# Shaping a minibinder against a Chitinimonas SIMPL domain protein

The target is a SIMPL domain-containing protein from Chitinimonas. Its binding site combines a hydrophobic patch between a helix and a strand, exposed strand backbone, and neighbouring loops.

Target sequence: MNRIARLTLLALLAGGALAEDTIAYNIVSLQADARREVQNDLAQASLYVEFSETNPASLSDRLNRALSDGLKVAKAYPGVKSANGGNSVYPLYGKNNKAEGWRGRAEIRLESTDFKALAELVGKLQANMQLGGMSFAVSPTTMEKAETELIDEAVKAFRGRAEVVKRSVGGKGYKLVSINVNTQGGGYAPPPMMRAKVGMLRAEAMDAAPPPMEGGQSVVTVGVSGSIQIEQ

Starting binder, 79 residues: NLARVFFALAAKLRPKDVSFDLSFLAKKLKDGSHAVTLRIERHYPDNSTDVTYRYFLVRDGKPREISREELIRLIEESQ

Here is the predicted structure of the unmutated complex.
């Protein structure tokens, strides 16, 4: 009885001492962020073939050959990253749920920061494949650079707010108690698949200017949160 | 080629004064033309987003804007 009670008490005192011995006063919680618009300098495309066959092994062979041929063509473009986008094969049913064959799809995914090279490769692949979609994103290299610079800016903004609070309450200085940095990472997003019905949220006017190749912009945000202890 | 049409549409139809993403989806029709959906996503400073869609029939490298209803009809007829 007393040994169990002593162990429980020691555990409670150790836990309580860690929490209660750090009762701090003059603590201020702060947040700051930094953000910027960054060009979507990465283009992403999806190309595919679709076939129907009565023999599923023959269908799979045909899909694999088309994929292999397309990836071989893509090797002529080292500035374009190419990858197998996946295969799917599924049965076809006619009337009365009778199996009538198989349909399959093979996909190649492309991405590049060189928009001209991507367009040229797509043009060559379209001899035997169909372009399913294209989208734009921030490249990993550009994202990393933007996030690194924004961390510095966000920390500077946090320190600026800390100085304002210190002066406003008449403090002589402050110590940093905690800091957390939050980044919104980016990455490769596959091109979207066609959907039969999508909502319309807003009408848009056509811009007539003949412009350069561009993919739009994304907002990159870095947040900093933390606390300080004002020194009197 | 169709990719060049997408680049030209992206540049022509870019939103002004906001951050945005563009993406295209294409389906080849029986006559060799393409039914194209352009998705435009805008990002506002308050972290809200706004999505709009525009639809095109692309034939012989020339896009013609069409209604959503016409796009659906063309895709359904192609199945």

All structures and outcomes here are computed; none comes from a binding measurement. Each design is compared with the template, the best design up to that point. Edits always refer to the binder.

## The helix and the first strand

Design 1. Binder Phe7 rests against target Phe115, Ala119, Met134, Phe136 and Met213. If we introduce p.Phe7Val, should we expect the binder to improve?

Result: No, expect a decline. The variant has no reliable placement on the target. Valine is probably too small to fill this hydrophobic patch.

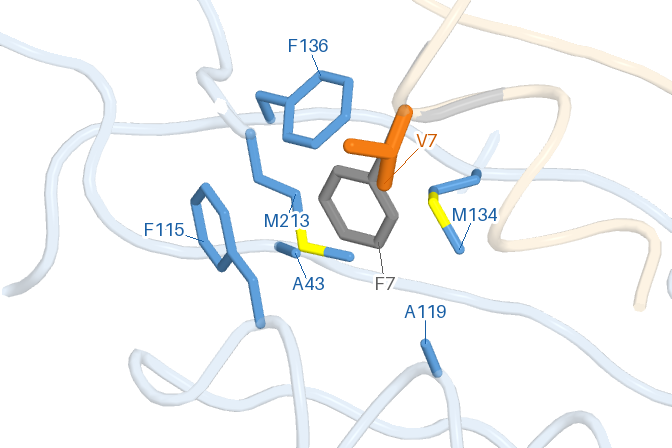
The p.Phe7Val edit overlaid on the template's pose, with the old side chain gray, the new one orange, and target residues including Phe115, Met134 and Phe136 blue. In every panel, a dashed line is a polar contact in that particular model; the discussion ignores those that don't recur across predictions.

Design 2. Binder Phe7 occupies that patch, Ala26 shares a backbone hydrogen bond with target Gly132, and binder Asn47 grazes target Arg35. Does predicted binding go down after p.Phe7Gln/p.Ala26Arg/p.Asn47Phe?

Result: Yes, it goes down, and the bound arrangement is uncertain. Polar glutamine plausibly suits the patch poorly, though any of these edits could contribute.

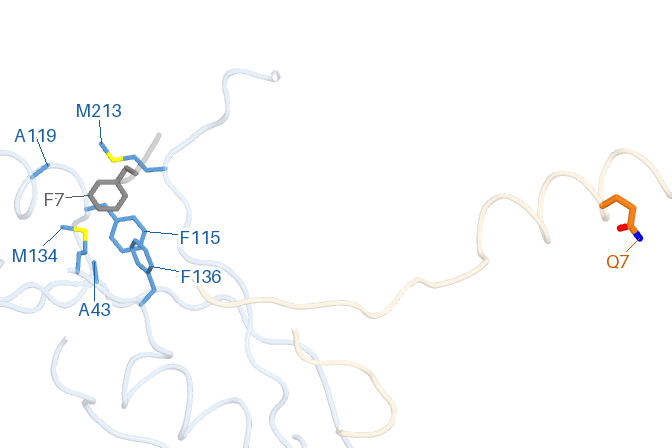
The p.Phe7Gln edit overlaid on the template's pose, near target Phe115, Met134 and Phe136.

Design 3. Binder Lys28, on the first strand, leans on target Gln130. Is predicted binding gained or reduced with p.Lys28Asn?

Result: Reduced. No dependable complex emerges, so it is only an inference that the shorter asparagine cannot reach Gln130.

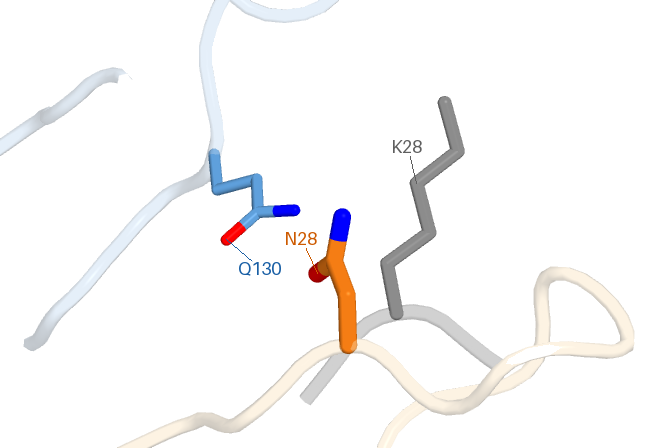
The p.Lys28Asn edit beside target Gln130.

Design 4. Binder Ala26 pairs through its backbone with target Gly132. What does p.Ala26Leu do to recognition of the target?

Result: Recognition is predicted to suffer, and the binder's position is unresolved. Leucine offers the same backbone groups, so its bulk may be hindering strand pairing.

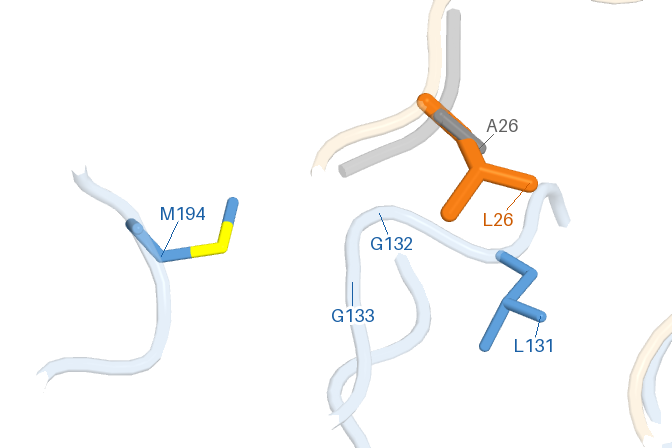
The p.Ala26Leu edit with target Leu131, Gly132, Gly133 and Met194.

## Around the first strand and its entry loop

Design 5. Binder Ser19, in the loop just before the first strand, touches target Val219. How does p.Ser19Pro stack up against the template?

Result: Ahead in predicted binding, and it becomes the template. Pro19 keeps Val219 and adds target Glu37. The binder shifts, moving its Phe6 from target Leu131 to Ser135 and Phe136. Proline may help by adding packing surface and stiffening the entry to the strand.

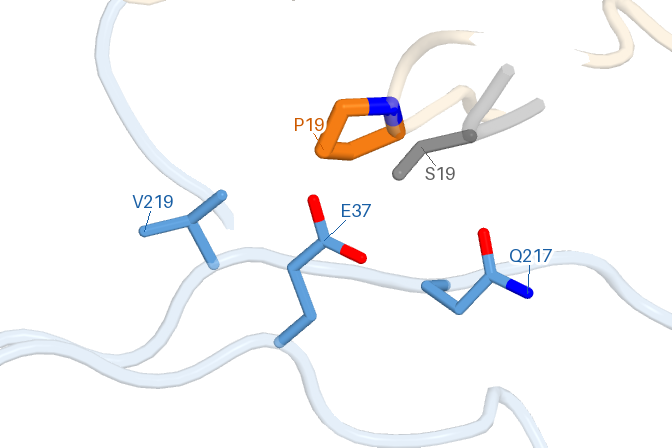
The p.Ser19Pro edit with target Glu37, Gln217 and Val219.

Design 6. Binder Leu25, on the first strand, only brushes target Gly132 and Gly133. If we introduce p.Leu25Arg, should we expect improvement?

Result: Yes, a large improvement is expected, and the edit is kept. Arg25 brushes the same glycines, while the pose shifts and binder Arg14 loses its salt bridge to target Glu214. These contacts do not explain the gain.

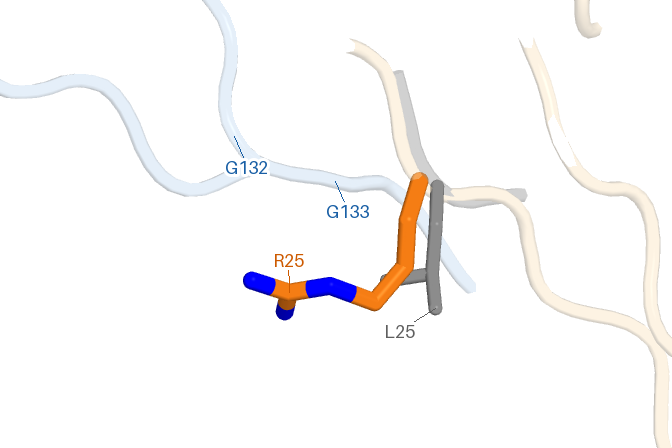
The p.Leu25Arg edit beside target Gly132 and Gly133.

Design 7. Binder Lys16, in the entry loop, has no lasting target contact. Does predicted binding go down after p.Lys16Tyr?

Result: Yes, sharply. Tyr16 finds no steady partner either, but the binder moves: its Pro19 leaves target Glu37, and its Phe20 loses a backbone hydrogen bond to target Gln217. The harm may therefore be indirect.

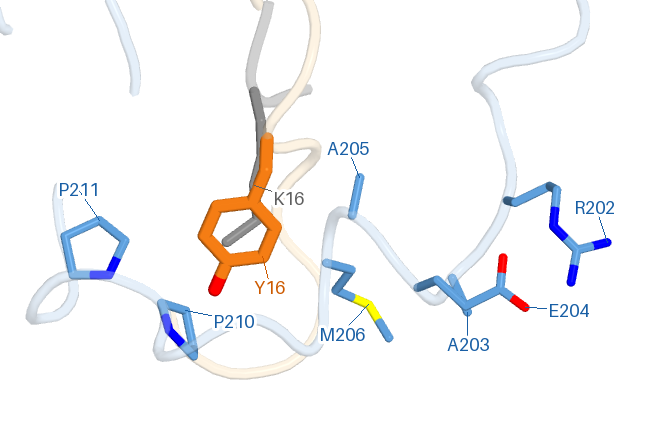
The p.Lys16Tyr edit with target Arg202 through Met206, Pro210 and Pro211.

## Across the helix, strands and loops

Design 8. Binder Lys12, in the first helix, skims target Glu204, Met206 and Asp207. Binder Ser48, on the third strand, hydrogen-bonds to target Arg195. Is predicted binding gained or reduced with p.Lys12Glu/p.Ser48Trp?

Result: Greatly reduced. In a shifted pose, Glu12 lies against target Met206, while Trp48 has no stable partner. The lost hydrogen bond and a negative charge near acidic residues are both plausible causes that this design cannot separate.

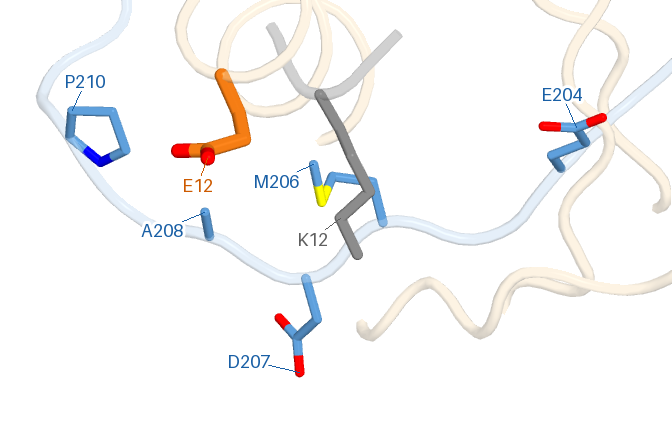
The p.Lys12Glu edit near target Glu204, Met206 and Asp207.

Design 9. Binder Phe24, on the first strand, meets target Met134 through packing and a backbone hydrogen bond. Binder Asp46, in a loop, forms a salt bridge with target Arg195. How does p.Phe24Tyr/p.Asp46Pro affect recognition?

Result: Predicted recognition suffers badly, with no trustworthy bound structure. Proline cannot make the salt bridge, and tyrosine brings a hydroxyl to a nonpolar contact. Either could be responsible.

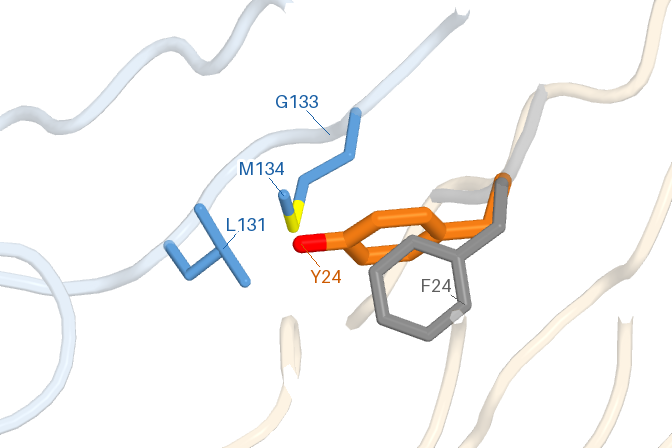
The p.Phe24Tyr edit overlaid on the template's pose, with target Leu131, Gly133 and Met134.

Design 10. Binder Phe7 now contacts target Ala43, Phe115, Ala119, Met134 and Phe136. How does p.Phe7Leu compare with the template?

Result: Behind it in predicted binding. Leu7 retains Phe115, Met134 and Phe136 but misses both alanines, and binder Phe6 slips back to target Leu131. Together with valine, this suggests that the patch needs a large, flat side chain as well as hydrophobicity.

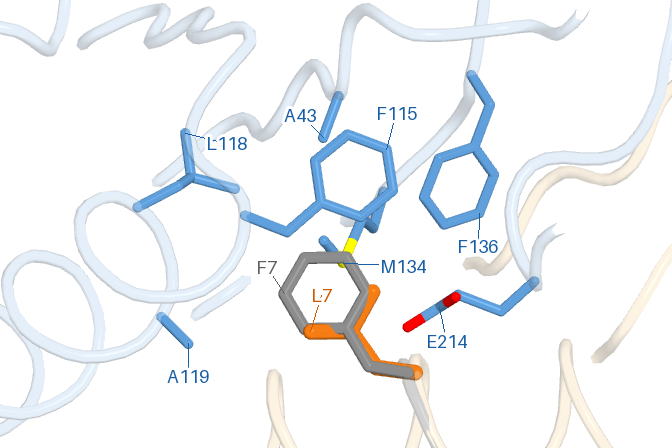
The p.Phe7Leu edit among target Ala43, Phe115, Ala119, Met134 and Phe136.

Design 11. Binder Pro15, in the entry loop, makes no persistent target contact. Should we expect p.Pro15Val to improve the binder?

Result: No, expect a decline. Val15 also lacks a steady partner. The pose shifts, with binder Phe20 leaving target Gly215 and gaining a hydrogen bond to target Asn40. The contacts give no clear explanation, though proline may help hold the loop's shape.

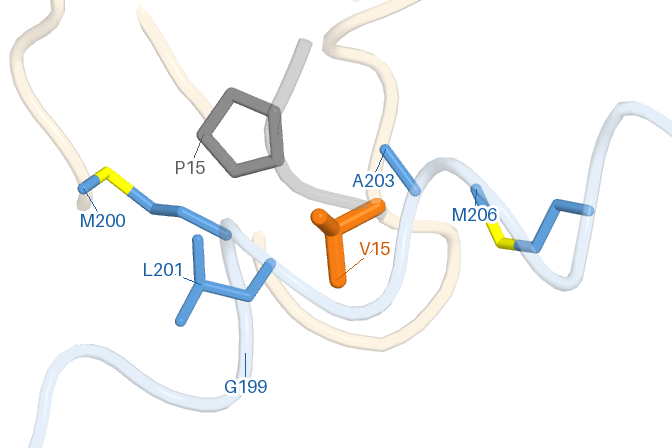
The p.Pro15Val edit with target Gly199, Met200, Leu201, Ala203 and Met206.

## Along the binder's sheet

Design 12. Binder Leu13, in the first helix, has no steady target contact. On the strands, binder Leu22 touches target Phe136 and binder Asn47 touches target Tyr188. Does predicted binding go down after p.Leu13Tyr/p.Leu22Pro/p.Asn47Gly?

Result: No, it goes up, and all three edits enter the template. Tyr13 remains unengaged, Pro22 contacts target Phe136 and Gly215, and Gly47 grazes target Arg35 and Met193. As the pose shifts, binder Arg14 regains its salt bridge to target Glu214, and binder Pro19 and Phe20 add contacts with target Gln217. This repositioning may outweigh some lost helix packing, but no single edit can be credited.

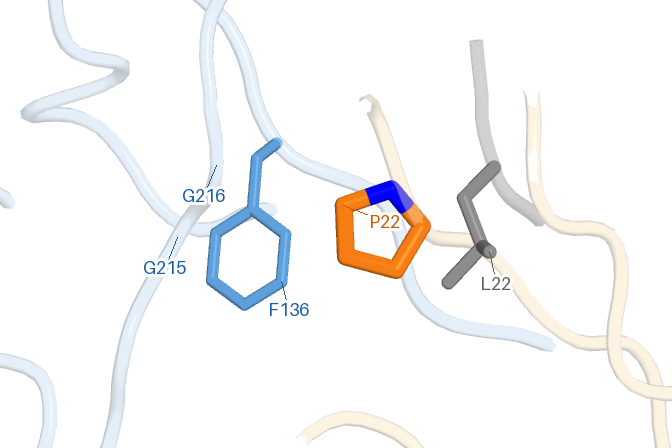
The p.Leu22Pro edit with target Phe136, Gly215 and Gly216.

Design 13. On the third strand, binder Gly47 hardly reaches target Arg35 and Met193, while binder Thr49 shares backbone hydrogen bonds with target Met193 and Arg195. Is predicted binding gained or reduced with p.Gly47Trp/p.Thr49Met?

Result: Gained, and both edits carry forward. Trp47 spreads over target Arg35, Arg36, Glu37 and Val219. Met49 preserves the backbone bonds and adds packing against target Pro192 and Met194, although binder Pro22 loses target Gly215. The larger side chains probably bury more surface; their separate contributions are unknown.

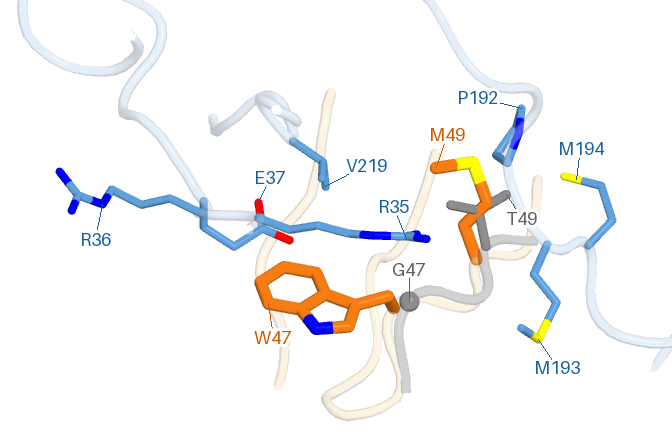
The p.Gly47Trp/p.Thr49Met edits with target Arg35 through Glu37, Pro192 through Met194, and Val219.

Design 14. The binder's terminal Asn1 hydrogen-bonds to the backbone of target Ala119. Its first-strand Phe20 covers target Gly216 and bonds through its backbone to target Gln217, while its second-strand Arg42 has no regular partner. What does p.Asn1Tyr/p.Phe20Asn/p.Arg42Tyr do to recognition?

Result: Recognition is predicted to suffer. Tyr1 trades the Ala119 bond for a backbone hydrogen bond to target Gln126, Asn20 keeps Gln217 but loses Gly216, and Tyr42 reaches target Ala203. Lost aromatic packing may matter, but the edits are confounded.

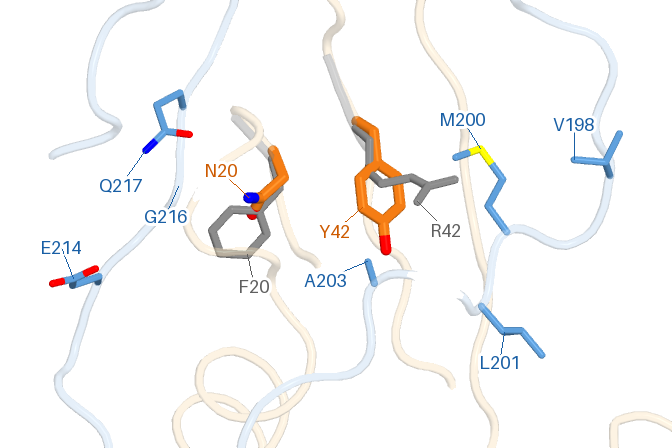
The p.Phe20Asn/p.Arg42Tyr edits with target residues including Ala203, Gly216 and Gln217.

Design 15. Binder Ser23, on the first strand, sits against target Ser135. How does p.Ser23Phe stack up against the template?

Result: Roughly level in predicted binding, so the template stays. Phe23 still meets Ser135, and elsewhere some packing contacts appear while others vanish. The ring seems to add little here.

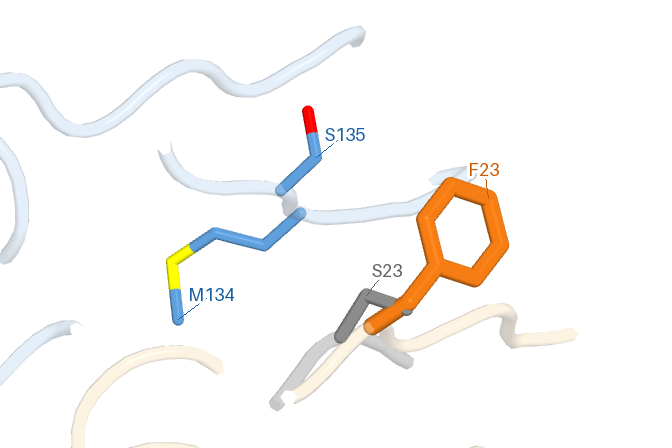
The p.Ser23Phe edit beside target Met134 and Ser135.

## The whole interface

Design 13 is the best overall, predicted to bind far better than the start. Relative to that start, it carries p.Leu13Tyr/p.Ser19Pro/p.Leu22Pro/p.Leu25Arg/p.Asn47Trp/p.Thr49Met.

Final sequence: NLARVFFALAAKYRPKDVPFDPSFRAKKLKDGSHAVTLRIERHYPDWSMDVTYRYFLVRDGKPREISREELIRLIEESQ

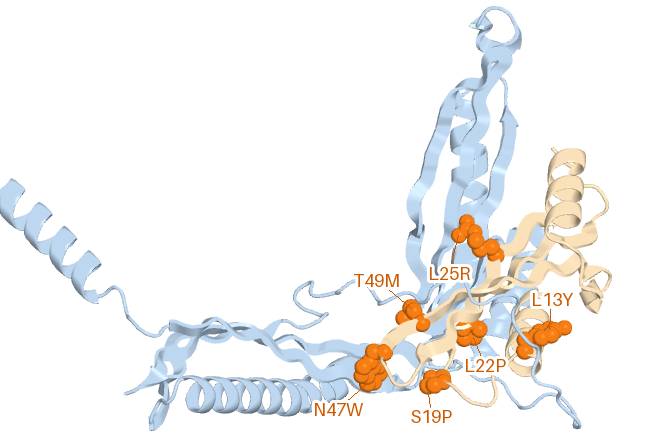
The final complex, with the target pale blue, the binder pale orange, and side chains that differ from the start as orange spheres.

The predictions favor a binder that combines hydrophobic helix packing with backbone pairing. Binder position 7 prefers phenylalanine against target Phe115, Met134, Phe136 and Met213. The backbones of binder Phe20, Phe24 and Ala26 pair with target Gln217, Met134 and Gly132, and the long side chain of binder Lys28 reaches target Gln130. Proline at binder position 19 and arginine at 25 each help individually, the latter for unclear reasons, while Tyr13 and Pro22 are supported only as part of a group.

Around the third strand, the predictions favor bulky Trp47 and Met49 together, with binder Asp46 and Ser48 retained as polar partners for target Arg195. They disfavor smaller aliphatic residues at binder position 7, leucine at 26 and asparagine at 28, as well as combinations that remove the polar bonds to Arg195. Even loop positions without steady contacts need care: valine at 15 and tyrosine at 16 both lower predicted binding.